Editing a minibinder against a STAS domain-containing protein from Nisaea

The surface covered by the binder on this STAS domain-containing protein from Nisaea was mostly helical. It combined hydrophobic side chains with a stretch of small residues, bordered by lysines and arginines. All structures and binding effects described here were computed, and experiments might show otherwise.

Target sequence: MTIIVQSSNTDHDISICGAFDAALAFEAKSAFQLVIDAGGNVRLDMSKTDFIDSSGIGAIVFLYKRLVMQSRTLELHGVNGQPRDLIAMLRLDRAIPTNPLAA

Starting binder, 94 residues: MKEFKTLEEAIEYAIKNYGVPPENVYDLEAYAKKLAEEDDALLDDFLDMLEENTGGGYALVKVARSKDGNIYLIFERRDEDGNPYYIIRPYKPN

Predicted starting complex, target first:
Amino acid sequence: MTIIVQSSNTDHDISICGAFDAALAFEAKSAFQLVIDAGGNVRLDMSKTDFIDSSGIGAIVFLYKRLVMQSRTLELHGVNGQPRDLIAMLRLDRAIPTNPLAA
Amino acid sequence: MKEFKTLEEAIEYAIKNYGVPPENVYDLEAYAKKLAEEDDALLDDFLDMLEENTGGGYALVKVARSKDGNIYLIFERRDEDGNPYYIIRPYKPN
């Protein structure tokens, strides 16, 4: 499974495994929509995400915008490698907490 | 809408038909860096464009800027057999 959703106490952990490209982004938006409809805050685990392109970025922005409109939070966790570089270059980490310190 | 079998064909089309200098063809990273140097608000508009125009099988692969300042987006898509093809769309920031 390349996308895993685990929900607890109305919050959601979503794991993206592999390349977050156009094919996976299409599947991810469906899973994201279900989570958007369910309410609660969201953690996106990218620790096993080894690549991201413009489609993956678009899917993250899609999720972020819908959550922030509802006063809900999104955090990106485990971001490393090429995805970390691209997210920083696009300055998404200034808007979306990325690799925040553990509580 | 014109479809191209290769990225090189799409780029050449933009150079010849839209007046795009070859040095004004950018990948995503280079274009984002350029926008951030000009104005952070332009980068935000670009991210909104990505959200609106990707995820339906379209991936942005190049941004082409004409001498007149017009912006053209080159997208990759996959056909039913998994073969890539490319399209060009004009982009107008909000």

The binder's second helix lay against target L86, M89 and L90. Its third helix ran from target R91 past V61 and F62 to K29, and its first strand met target S54. Each trial edited the best design so far and was compared with it.

Trial 1 made the edit L60->S in the first strand, where the leucine's backbone hydrogen-bonded to target S54. On this prediction, the edit would make binding far weaker, and it was dropped. No reliable bound arrangement emerged. Since serine offers the same backbone, the leucine side chain probably helped hold the strand in place.

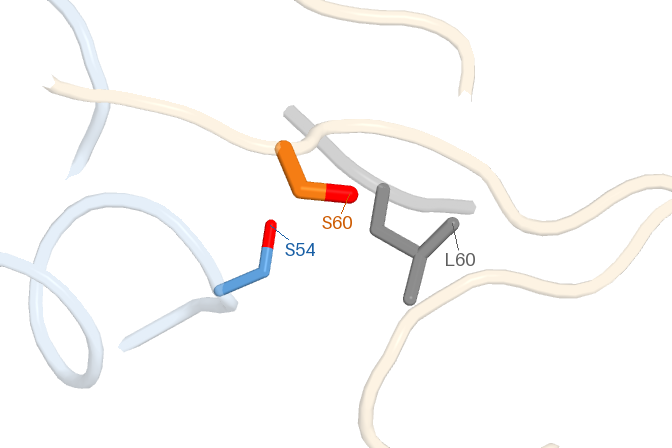
L60->S beside target S54, with the old side chain gray, the new one orange and target residues blue. These views use one predicted model apiece and draw its polar contacts as dashes; the text counts only contacts that most of the models share.

Trial 2 made G55->L in the third helix, where glycine only grazed target F26, K29 and S55. The edited binder was expected to bind more avidly and became the best design so far. Leucine rested against target K29 and F62 and made a backbone hydrogen bond to K29. Binder F46, L47 and T54 also gained contacts, although Y58 lost its bond to target S55. The added side chain probably covered surface that glycine had left open.

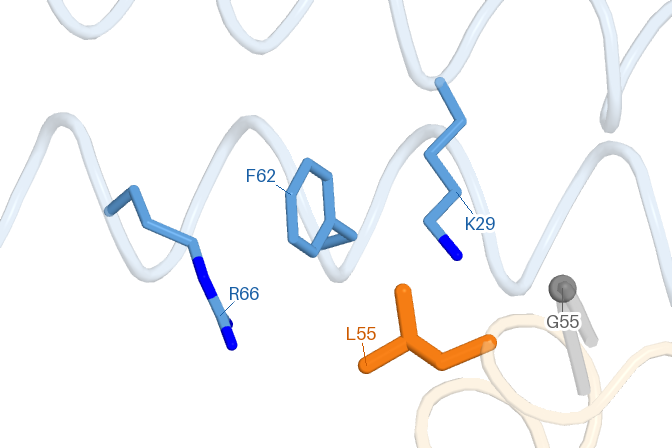
G55->L near target K29, F62 and R66, with the old binder laid onto the new pose.

Trial 3 combined A36->V, L47->F and D48->R. A36, in the second helix, brushed target M89 and R91. In the third helix, L47 contacted target V61 and L90, and D48 formed a salt bridge with target K65. Predicted affinity fell sharply, and the edits were discarded. The binder could not be placed with confidence. Crowding or charge repulsion may have contributed, but this trial could not separate the edits.

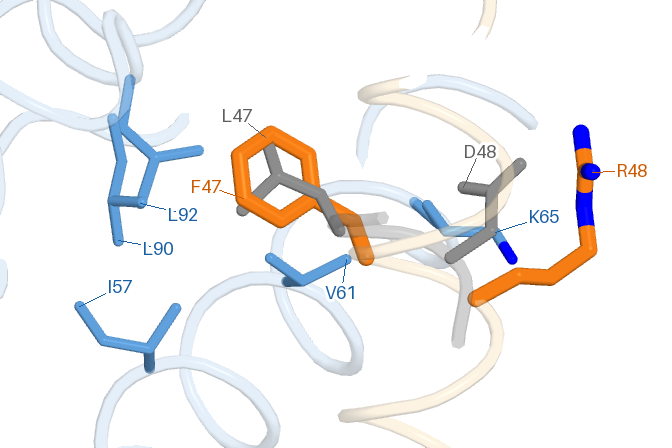
L47->F and D48->R near target V61, K65 and L90.

Trial 4 made D48->Y alone, replacing the partner of target K65. The change greatly decreased computed affinity and was rejected. Again there was no dependable complex to inspect. Tyrosine removed the charge, but accommodating its bulky ring may have been the greater difficulty.

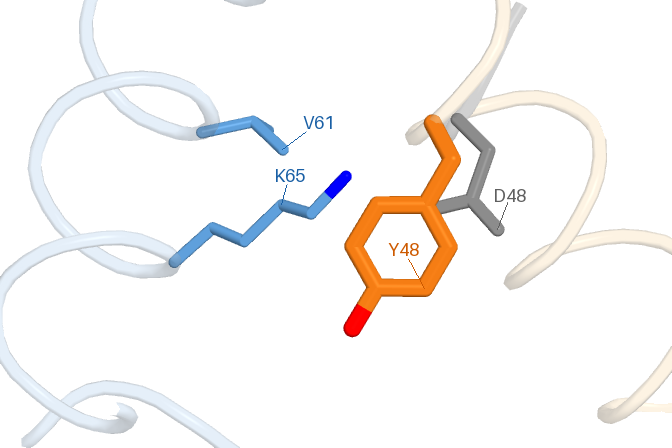
D48->Y beside target V61 and K65.

Trial 5 made L47->A, shortening the side chain that met target V61 and L90. Modelled binding suffered, so leucine stayed. Alanine only skimmed target V61 and L92, probably leaving this hydrophobic space underfilled.

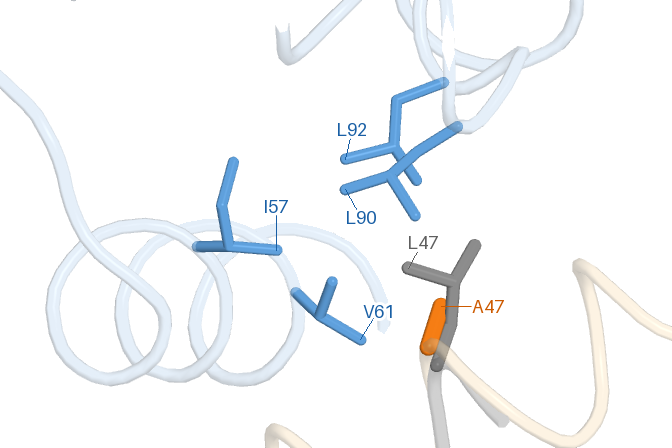
L47->A among target I57, V61, L90 and L92.

Trial 6 made A59->T in the first strand, where alanine lightly touched target A22, S54 and S55. With threonine in place, the binder was predicted to bind far better, and the edit was carried forward. T59 contacted target D53 and hydrogen-bonded to target S55, while binder T54 gained a bond to the backbone of target S54. A small hydroxyl-bearing side chain apparently suited this polar patch.

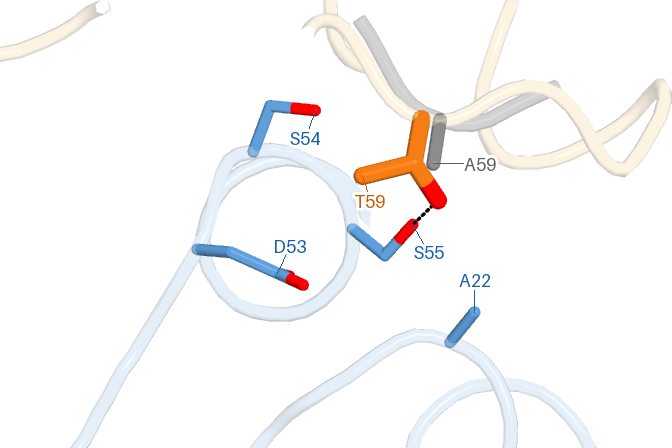
A59->T near target A22, D53, S54 and S55.

Trial 7 made L50->M in the third helix, where leucine lay against target S54 and I57. The prediction left binding about the same, and leucine was retained. Methionine kept both contacts and also reached target L90, perhaps gaining too little to offset its greater flexibility.

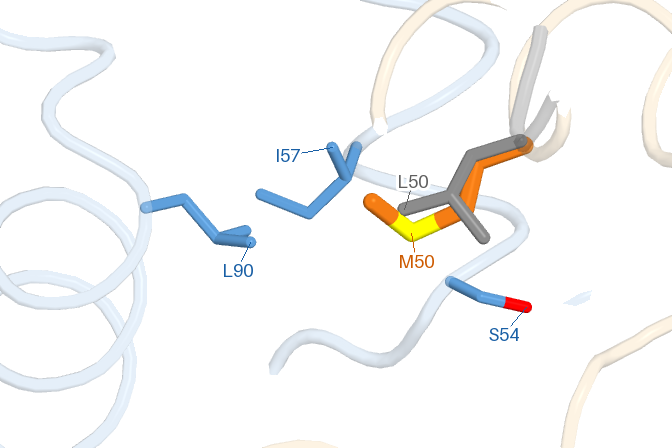
L50->M beside target S54, I57 and L90.

Trial 8 combined A32->L, A36->Q and L55->Q. A32, in the second helix, contacted target M89 and L90, A36 grazed target M89 and R91, and L55 met target K29 and F62. The variant was expected to bind about as avidly as the best design so far and was not adopted. L32 kept the same partners, Q36 brushed target R91, and Q55 retained only target F62. These positions seemed to allow some variation, although opposing effects could have cancelled.

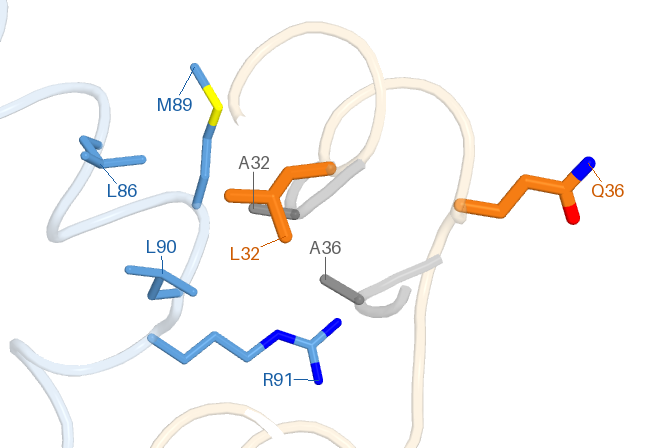
A32->L and A36->Q near target M89, L90 and R91.

Trial 9 made L55->Y at the contact with target K29 and F62. Predicted affinity fell, so leucine remained. Tyrosine kept both partners and added target A25, but hydrogen bonds from binder E29 to target Q82 and from binder T54 to target S54 disappeared. The larger ring may have shifted the binder's seating.

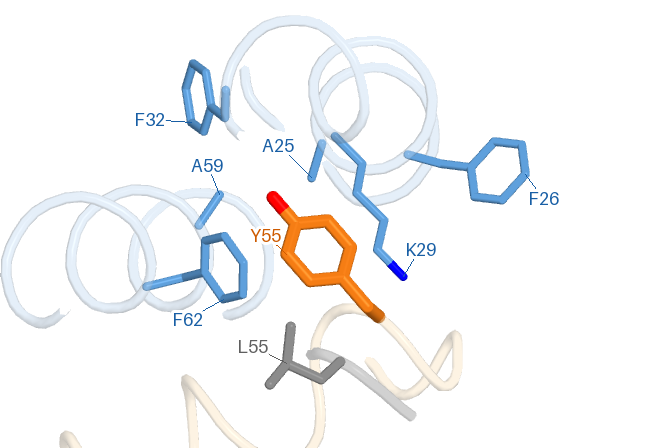
L55->Y near target A25, K29 and F62.

Trial 10 made L47->F alone, opposite target V61 and L90. The change greatly decreased modelled affinity and was dropped. Phenylalanine retained these contacts and reached target L92, while binder E29 lost its bond to target Q82. Together with the alanine result, this suggested a space closely matched to leucine in size and shape.

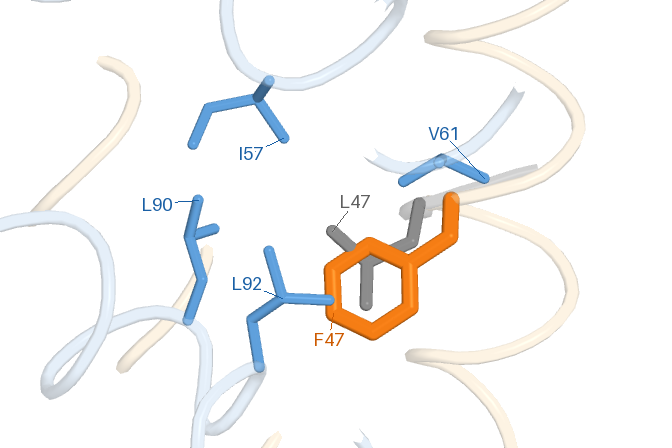
L47->F among target I57, V61, L90 and L92.

Trial 11 combined A36->D, L55->D and I87->T. A36 skimmed target M89 and R91, L55 rested on target K29 and F62, and I87, in the third strand, had no lasting target contact. Computed binding suffered badly, and none was kept. D36 and D55 formed salt bridges with target R91 and K29 respectively, but position 55 lost target F62 and binder L47 lost target V61. The charge pairs may not have repaid the lost packing, and T87 could have disturbed the fold.

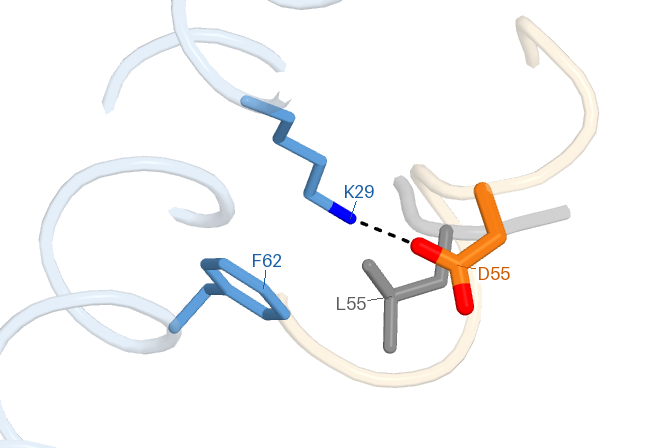
L55->D beside target K29 and F62.

Trial 12 combined L28->Y, D48->G and L50->I. L28, in the second helix, touched target S54 and L86, D48 paired with target K65, and L50 met target S54 and I57. With these edits, the binder was predicted to bind about equally well, so they were set aside. Y28 hydrogen-bonded to the backbone of target S54, I50 kept only target S54, and G48 gave up the salt bridge. That bridge thus appeared dispensable, at least in this combination.

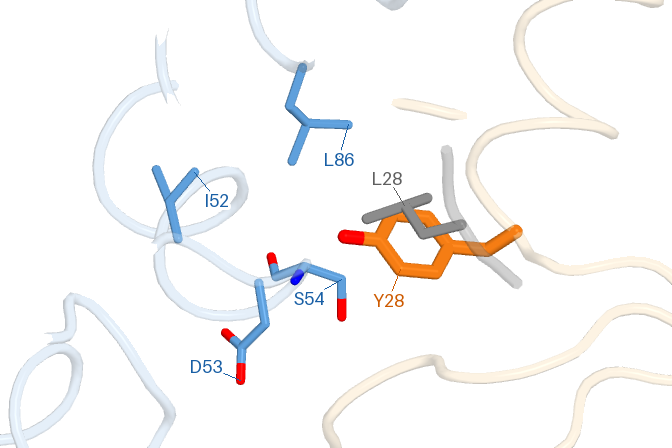
L28->Y near target D53, S54 and L86.

Trial 13 combined E29->D in the second helix with L43->I and T54->F in the third. E29 bonded to target Q82 and touched target L86 and M89, while L43 contacted target L90 and R91. T54 bonded to the backbone of target S54 and lay against target S55 and G58. On this prediction, binding would be stronger, and all three edits were carried forward. D29 kept the bond to target Q82, I43 kept both partners, and F54 spread across target A25, K29, S55, G58 and A59. These mostly small residues plausibly left room for a ring, although no single edit could be credited.

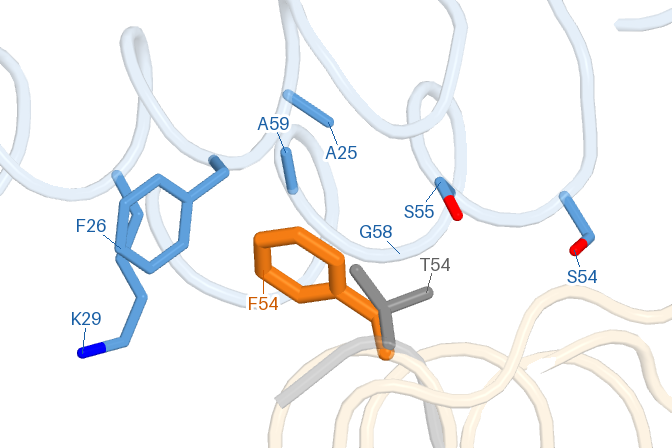
T54->F near target A25, K29, S55, G58 and A59.

Trial 14 combined E51->D, F54->Y and L60->R. E51, in the third helix, lay against target V61, F62 and K65 and formed salt bridges with target K65 and R66. F54 covered the patch around target G58, and L60 bonded to target S54. The variant was expected to bind far less avidly and was discarded. D51 kept the bridges but lost the packing, Y54 bonded to the backbone of target A25 and K29, and R60 made no sustained contact. The losses at either 51 or 60 could have outweighed the new bonds.

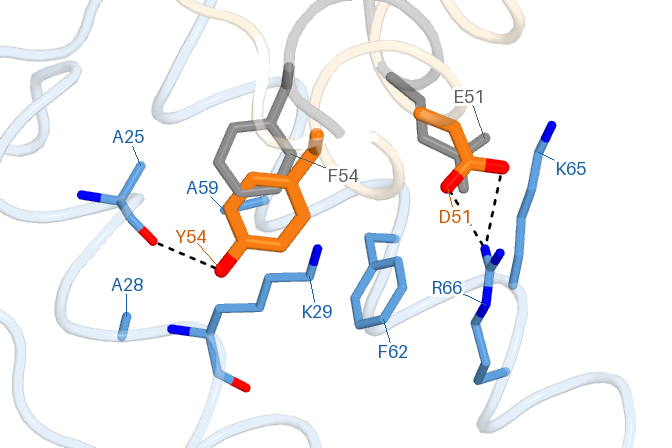
F54->Y and E51->D near target A25, K29, F62, K65 and R66.

Trial 15 made K33->L in the second helix, against target M89. Predicted affinity stayed roughly level, and lysine remained. Leucine made the same contact, suggesting that lysine's hydrocarbon stem already served the purpose.

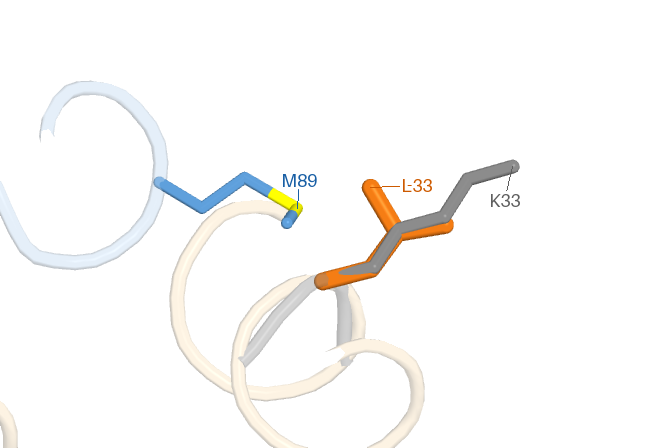
K33->L beside target M89.

Trial 16 made L60->H at the backbone link to target S54. The change sharply decreased computed affinity and was rejected. Histidine touched target S54 without the hydrogen bond, and binder D29 lost contact with target Q82. As with serine and arginine, a polar replacement may have failed to support the strand.

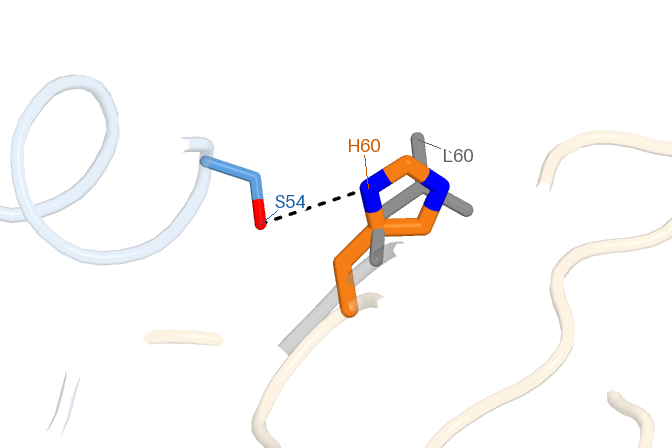
L60->H beside target S54.

Trial 17 made Y58->F in a loop that only brushed target S55. Modelled binding was essentially unaffected, and tyrosine stayed. Phenylalanine was equally peripheral, so the hydroxyl probably contributed little.

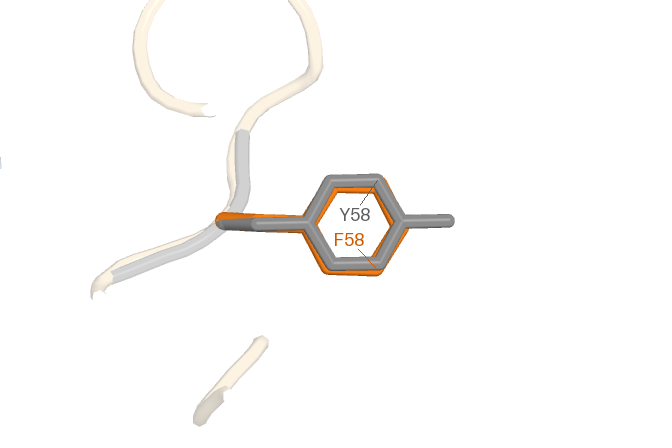
Y58->F, with no target residue near enough to be drawn.

The best design overall came from trial 13 and carried E29->D, L43->I, T54->F, G55->L and A59->T. It had a confidently modelled interface and was predicted to bind far better than the starting binder.

Final sequence: MKEFKTLEEAIEYAIKNYGVPPENVYDLDAYAKKLAEEDDALIDDFLDMLEENFLGGYTLVKVARSKDGNIYLIFERRDEDGNPYYIIRPYKPN

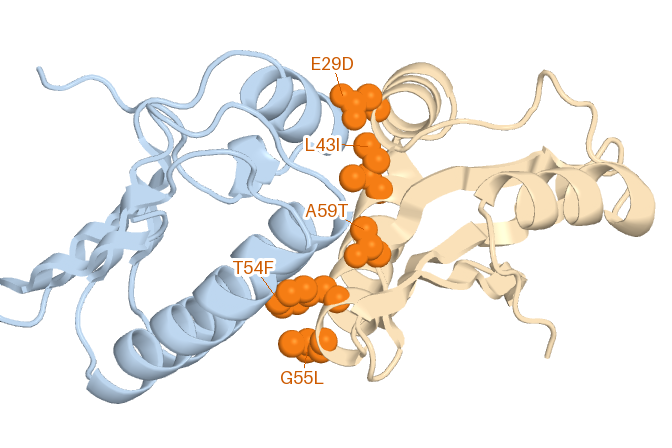
The final complex, with the target pale blue, the binder pale orange and side chains that differ from the start as orange spheres.

For this target, the predictions favored a third helix bearing well-fitted hydrophobic side chains: leucine at 47 against target V61 and L90, and a medium-sized residue such as leucine at 55 against target K29 and F62. Phenylalanine at 54, over target G58, was favored together with D29 and I43. In the first strand, they favored threonine at 59 to bond with target S55 and leucine at 60 for the backbone link to target S54. Acidic binder residues D40, D48 and E51 faced target R91, R94, K65 and R66, although extra salt bridges did not guarantee a gain. The predictions argued against polar replacements at 60, a much smaller or larger residue at 47, and tyrosine at 48 or 55.